# Designing a minibinder for AP complex subunit sigma

The target is AP complex subunit sigma from Neognathae.

Target sequence: MRFMLLFSRQGKLRLQKWYLATADKDKKKMVRELMQVVLARKPKMCSFLEWRDLKVVYKRYASLYFCCAIEGQDNELITLELIHRYVELLDKYFGSGLGQPEVNPKPP

Starting minibinder: GEEEEAARIEGLLQFNVNAISTLYEAANAGDEDETEEEKLARFEKSPEYKALIEQIASMSPEDRAIVREFLR

Predicted structure:
Amino acid sequence: MRFMLLFSRQGKLRLQKWYLATADKDKKKMVRELMQVVLARKPKMCSFLEWRDLKVVYKRYASLYFCCAIEGQDNELITLELIHRYVELLDKYFGSGLGQPEVNPKPP
Amino acid sequence: GEEEEAARIEGLLQFNVNAISTLYEAANAGDEDETEEEKLARFEKSPEYKALIEQIASMSPEDRAIVREFLR
Repeated sequence: MRFMLLFSRQGKLRLQKWYLATADKDKKKMVRELMQVVLARKPKMCSFLEWRDLKVVYKRYASLYFCCAIEGQDNELITLELIHRYVELLDKYFGSGLGQPEVNPKPP
Repeated sequence: GEEEEAARIEGLLQFNVNAISTLYEAANAGDEDETEEEKLARFEKSPEYKALIEQIASMSPEDRAIVREFLR
């Protein structure tokens, strides 16, 4: 994985995490360009695109975009599935509609 | 105050990023011959996965709701 971005639907960067040493100038350029590309995509387009020499897996959520930039040889479908499973983990153990989920500590 | 809440909310955003990063690294540490299902099954038995469950379980209901809300 090269980096992750979280940004608002209005294009405000909320968080960036870099896993490969990258000059600050290049970080700023790449962040700006990738946000523009992702924000321009229609809501029904698939959650995957190729950008530069990277694969970008992203998810549109109610308040944020969550983007993962991975190496070209990496599996984009596994990356997407991991995001899905993380959300399922949150729902399974802690229920989206429950007021007291910690009362039932049942790990899988 | 408002600055303290903003810092807490940013920390919960970072938790989501760190959680997904940990899952990604653990899943991709296996052999290239593994299927998608095999990678995820091996990951779900890992110490990293167990630690993640414990971290989420130790959160307040308010913090868990915020973590989930970002991914709603």

No assay was performed; all structures and effects on binding are model predictions.

## Helix 2 near the target's Leu82

Predicted affinity for the L40E candidate goes down sharply. In the starting design, binder Leu40 on helix 2 packs against the target's Glu81, Leu82 and Arg85. The variant cannot be placed reliably, but it plausibly suffers from putting a negative charge against a leucine and near another glutamate. The starting design remains the template, the best design so far, on which each candidate is built.

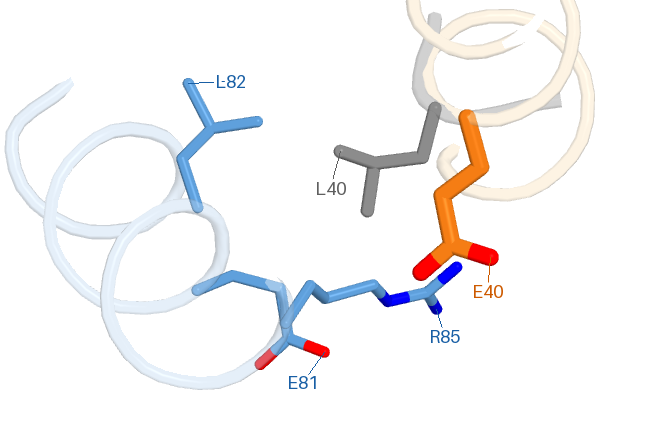
L40E laid onto the earlier pose, with the old side chain gray, the new one orange and target Glu81, Leu82 and Arg85 blue. Here and below, any dashes link polar atoms that lie close in one sampled model; some don't hold up in repeat predictions, and the text doesn't count them.

## Helices 1 and 4

The Q14M/Y24V/R68L candidate is predicted to associate less readily than the template. On helix 1, Met14 keeps the contact with target Leu15, but Val24 lacks the tyrosine's hydrogen bond to target Asp74 and its packing on Ile70. On helix 4, Leu68 gives up a salt bridge to target Asp91, although binder Arg72 forms one instead. The lost polar contacts may matter, but the effects cannot be separated.

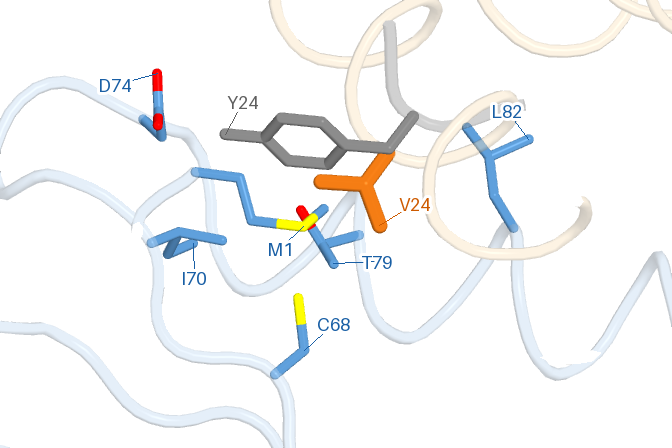
Y24V near target Met1, Ile70, Asp74 and Thr79.

For Q14L/V67L, the computed consequence is a gain in complex formation. Binder positions 14 and 67 still pack against target Leu15 and Leu90, respectively, and binder Leu13 now also meets Leu15. Leucine's longer reach may improve the fit at 67, though neither substitution is tested alone. This candidate becomes the template.

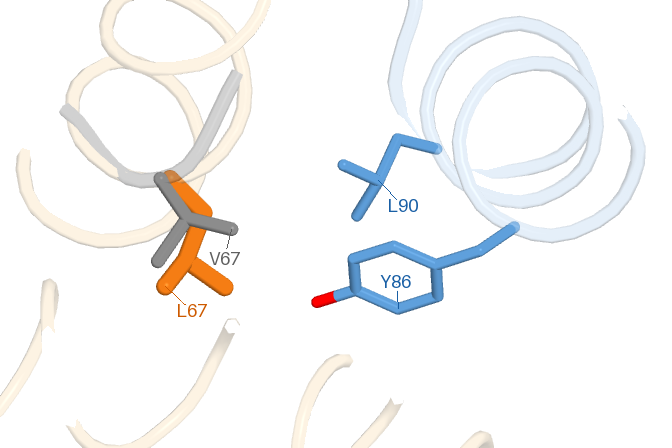
V67L beside target Tyr86 and Leu90.

After E10Y/R68Q/F70Y, predicted affinity is much lower. Binder Tyr10 gains contact with target Leu15, and Tyr70 rests on target Leu64 as the phenylalanine did. Gln68 reaches target Phe94 but forfeits the Asp91 salt bridge, while binder Leu67 leaves target Leu90. Losing the charge at 68 is a possible cause, and the template is retained.

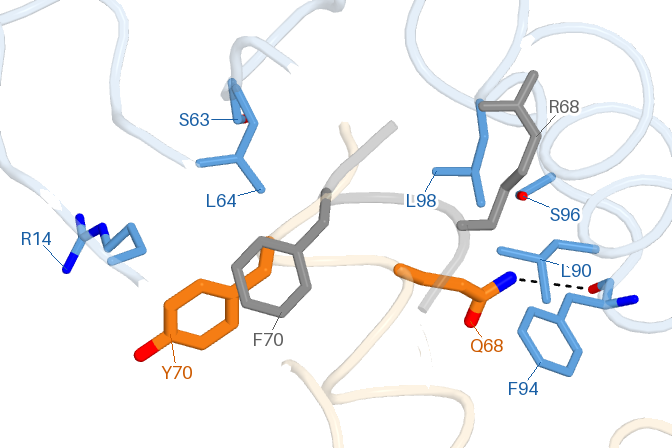
R68Q and F70Y with target Leu64, Leu90 and Phe94.

Predicted affinity for the A19E/L23F variant falls steeply, and it is set aside. Binder Ala19 and Leu23, a turn apart on helix 1, both lie against target Tyr86. With no dependable model of the new complex, one can only suspect that this surface tolerates added charge or bulk poorly.

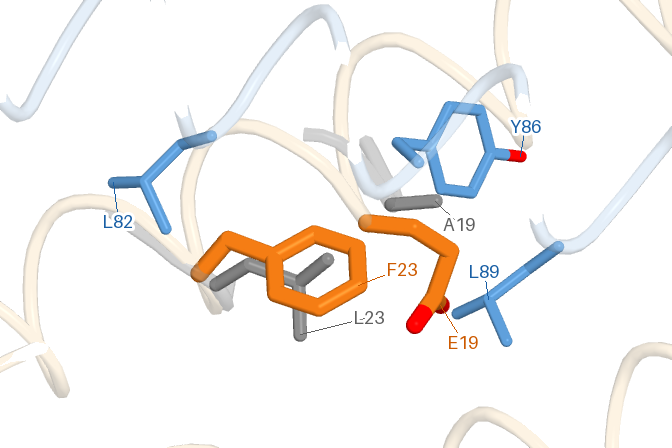
A19E and L23F near target Leu82, Tyr86 and Leu89.

## Contacts around the target's Ile78 and Leu82

The L14Q/S21N/A27V candidate is expected to associate more readily than the template, and replaces it. The restored binder Gln14 still contacts target Leu15. Asn21 packs on target Tyr19 without the serine's hydrogen bond. Val27 extends the alanine's contact with target Leu82 to Ile78, a nonpolar patch suited to its branched side chain.

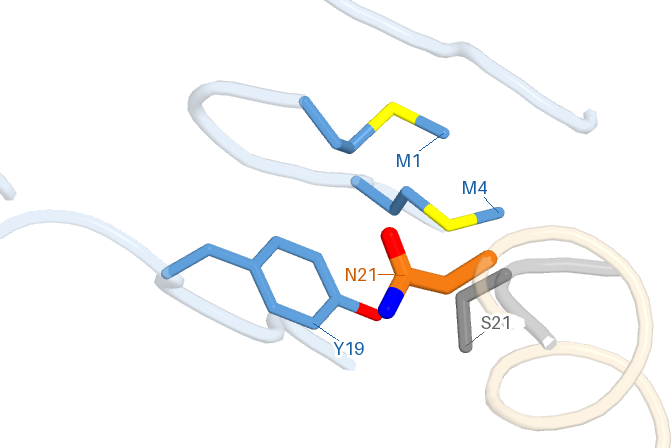
S21N beside target Met1, Met4 and Tyr19.

For V27S, the modelled result is a loss in complex formation. Binder Ser27 still touches target Leu82 but no longer reaches Ile78. This single substitution suggests that valine's nonpolar bulk is useful here and may have contributed to the preceding gain. Val27 stays.

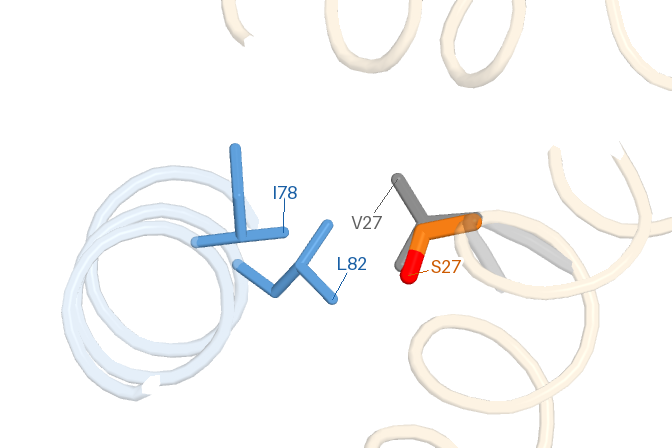
V27S facing target Ile78 and Leu82.

After F43M, computed affinity is higher. Binder Phe43 on helix 2 packs on target Leu82, whereas methionine only grazes it. The benefit seems indirect: binder Leu40 gains contact with target Ile78 and Leu82, and binder Glu37 forms a salt bridge with target Arg85. A slimmer, flexible side chain may let the helix settle more closely. Met43 enters the template.

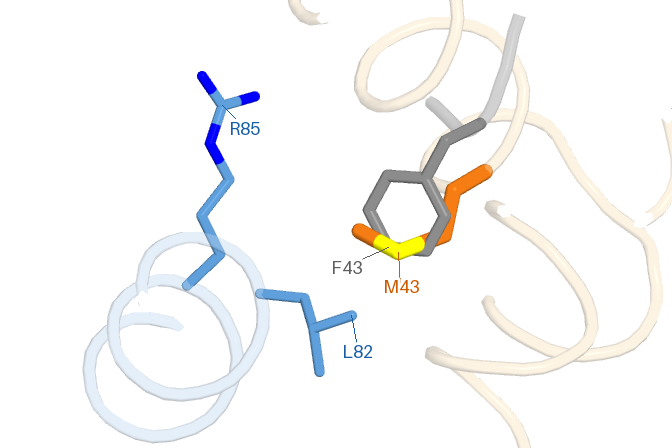
F43M near target Leu82 and Arg85.

## Around the target's Tyr93 and Asp91

Predicted affinity for the N21V/I53F/A65W variant drops considerably. Binder Val21 adds contact with target Met1, Phe53 on helix 3 trades target Tyr93 for Pro105, and Trp65 packs on target Phe94. Meanwhile, binder Val17, Ala19 and Ile20 lose contact with target Phe66, Tyr86 and Ile83, respectively. The new packing may come at the expense of helix 1's fit, so the template stands.

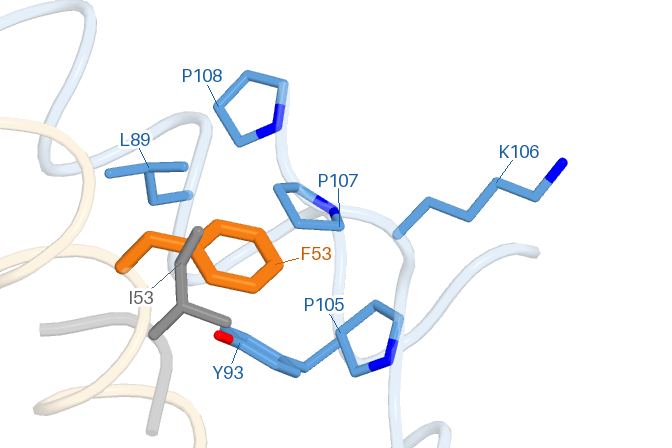
I53F with target Leu89, Tyr93 and Pro105.

The R64L/F70K/R72Y candidate is predicted to associate far less readily and is discarded. Binder Leu64 packs on target Tyr93 but cannot make the arginine's hydrogen bond to that residue's backbone. Position 70 remains marginal to the interface. Tyr72 adds contacts with target Val87 and Asp91, yet binder Leu71 separates from target Phe66. Either lost interaction could contribute.

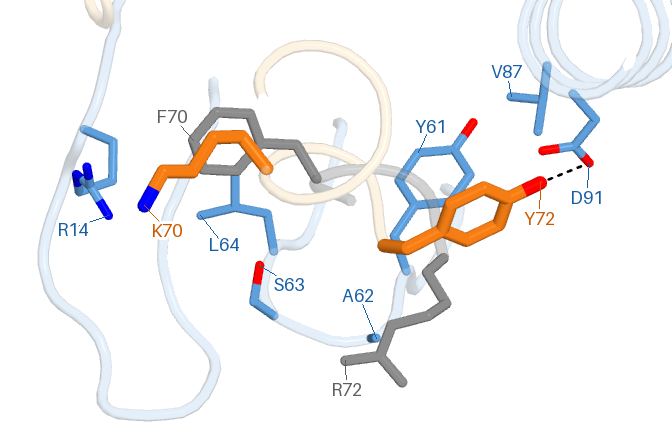
R72Y and F70K near target Ala62, Leu64, Val87 and Asp91.

R68K brings a computed loss in complex formation. Binder Lys68 preserves the salt bridge to target Asp91 but lacks the arginine's packing on Phe94. Charge alone therefore seems insufficient. Arginine, which is retained, makes both contacts, whereas the leucine and glutamine tried earlier reach Phe94 without the bridge.

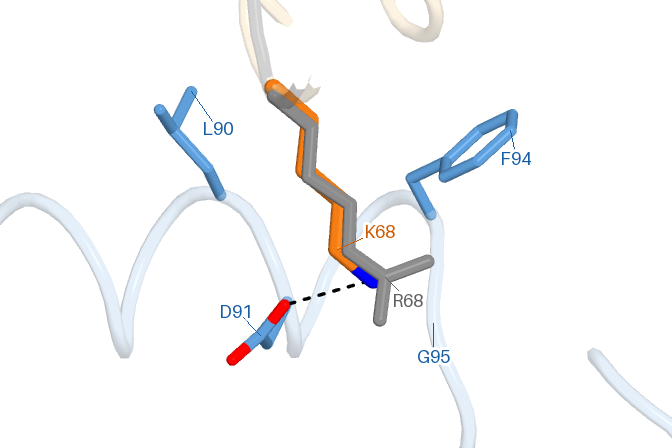
R68K beside target Asp91 and Phe94.

After R72H, predicted affinity is lower, so Arg72 stays. This terminal binder residue keeps its backbone hydrogen bond to target Ala62 and gains a hydrogen bond to Asp91. As in the Tyr72 candidate, however, binder Leu71 loses target Phe66. A ring at 72 may displace its neighbor, costing more than the new bond provides.

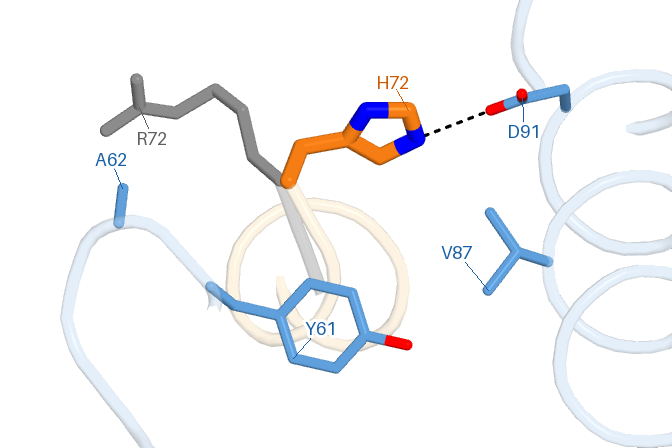
R72H near target Ala62, Val87 and Asp91.

## The target's strands and the region around Asn75

Predicted affinity for the L13V/N21S/E36F variant goes down markedly, leaving the template unchanged. The shorter binder Val13 no longer reaches target Leu6, while Ser21 recovers the hydrogen bond to target Tyr19. Phe36 spreads over target Leu77, Ile78 and Glu81 but sacrifices the glutamate's hydrogen bond to Asn75. Binder Leu40 and Leu71 also lose target Leu82 and Phe66, respectively, suggesting a looser fit overall.

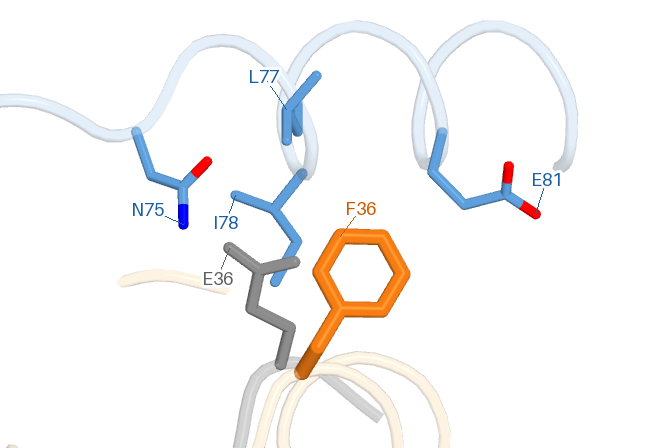
E36F with target Asn75, Leu77, Ile78 and Glu81.

The I20Y/N21W candidate is expected to associate much less readily and is not kept. Binder Ile20 occupies a hydrophobic site formed by the target's Met4, Phe66, Leu82, Ile83 and Tyr86. Tyrosine reaches Met1, Cys68 and the Thr79 backbone there but loses Tyr86, while Trp21 adds packing on target Met1 and Met4. The large rings may shift the binder, since its Val17, Glu37 and Leu67 all lose contacts.

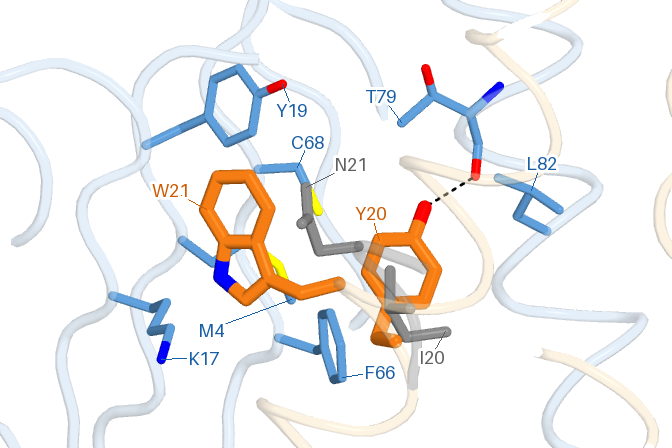
I20Y and N21W among target Met4, Tyr19, Phe66, Cys68 and Thr79.

For E36R/E37D/R64P, the modelled consequence is a large loss in complex formation. Binder Arg36 lacks the hydrogen bond to target Asn75, the shorter Asp37 fails to bridge to target Arg85, and Pro64 loses the bond to the backbone of target Tyr93. Proline may also disturb helix 4. No single cause is isolated, and the template stands.

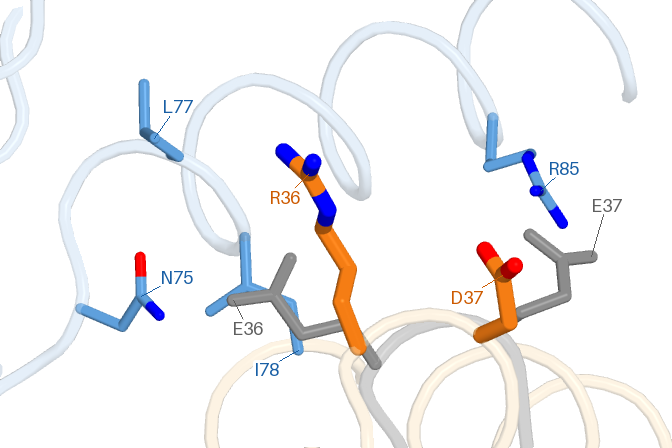
E36R and E37D near target Asn75, Ile78 and Arg85.

## Side chains on helices 3 and 4

After A57M, predicted affinity is about the same. Binder Ala57 on helix 3 only brushes target Tyr93, and methionine finds no lasting partner. The position appears peripheral, and alanine is retained.

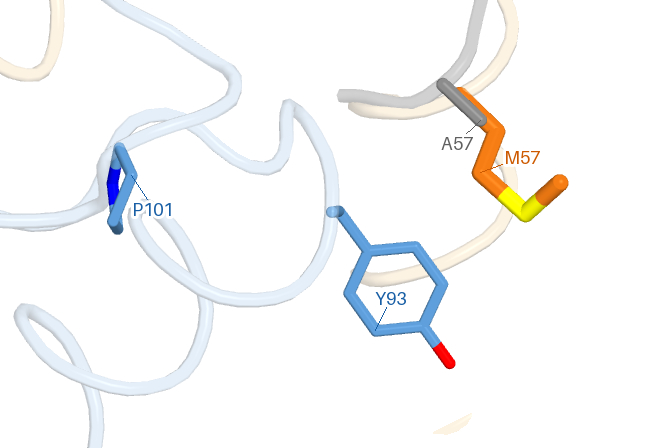
A57M near target Tyr93 and Pro101.

Predicted affinity for the L71A variant goes down. Binder Leu71 on helix 4 packs among the target's Tyr61, Phe66, Tyr86 and Val87, of which alanine reaches only Val87. Binder Val17 also loses Phe66. Leucine probably fills this aromatic pocket and steadies the neighboring packing, and it is kept.

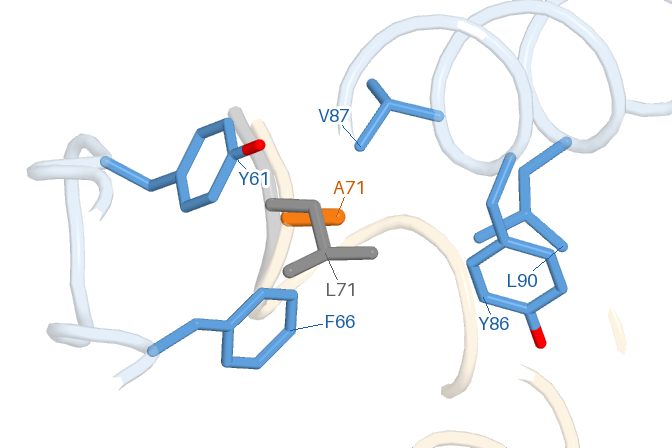
L71A facing target Tyr61, Phe66, Tyr86 and Val87.

## The interface as a whole

The best design is the F43M candidate, which carries S21N/A27V/F43M/V67L relative to the start. It is predicted to bind far better than the starting design, with a confidently modelled interface.

Final sequence: GEEEEAARIEGLLQFNVNAINTLYEAVNAGDEDETEEEKLARMEKSPEYKALIEQIASMSPEDRAILREFLR

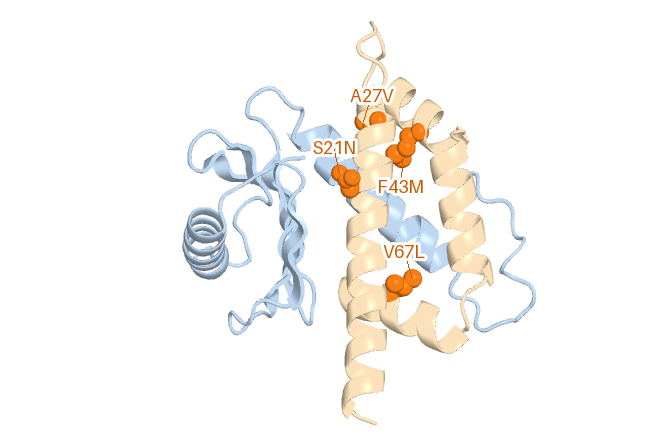
The final complex, with the target pale blue, the binder pale orange and side chains that differ from the start shown as orange spheres.

The predictions favor aliphatic side chains of moderate size against this target's hydrophobic face. Single substitutions support binder Leu71 in the pocket at target Phe66 and Tyr86, Val27 against target Ile78 and Leu82, and a nonpolar Leu40 beside target Leu82, with flexible Met43 nearby. Binder Leu13, Val17, Ile20, Leu23 and Leu67 complete this surface, although their individual contributions are not isolated.

Around that core, the predictions favor arginine at binder position 68, where it engages target Asp91 and Phe94, and arginine over histidine at 72. With less certainty, they support binder Tyr24, Glu36, Glu37 and Arg64 as partners for target Asp74, Asn75, Arg85 and the Tyr93 backbone, respectively. They disfavor charge in the hydrophobic patches, truncation of well-packed side chains, and large rings that gain new contacts while loosening existing ones.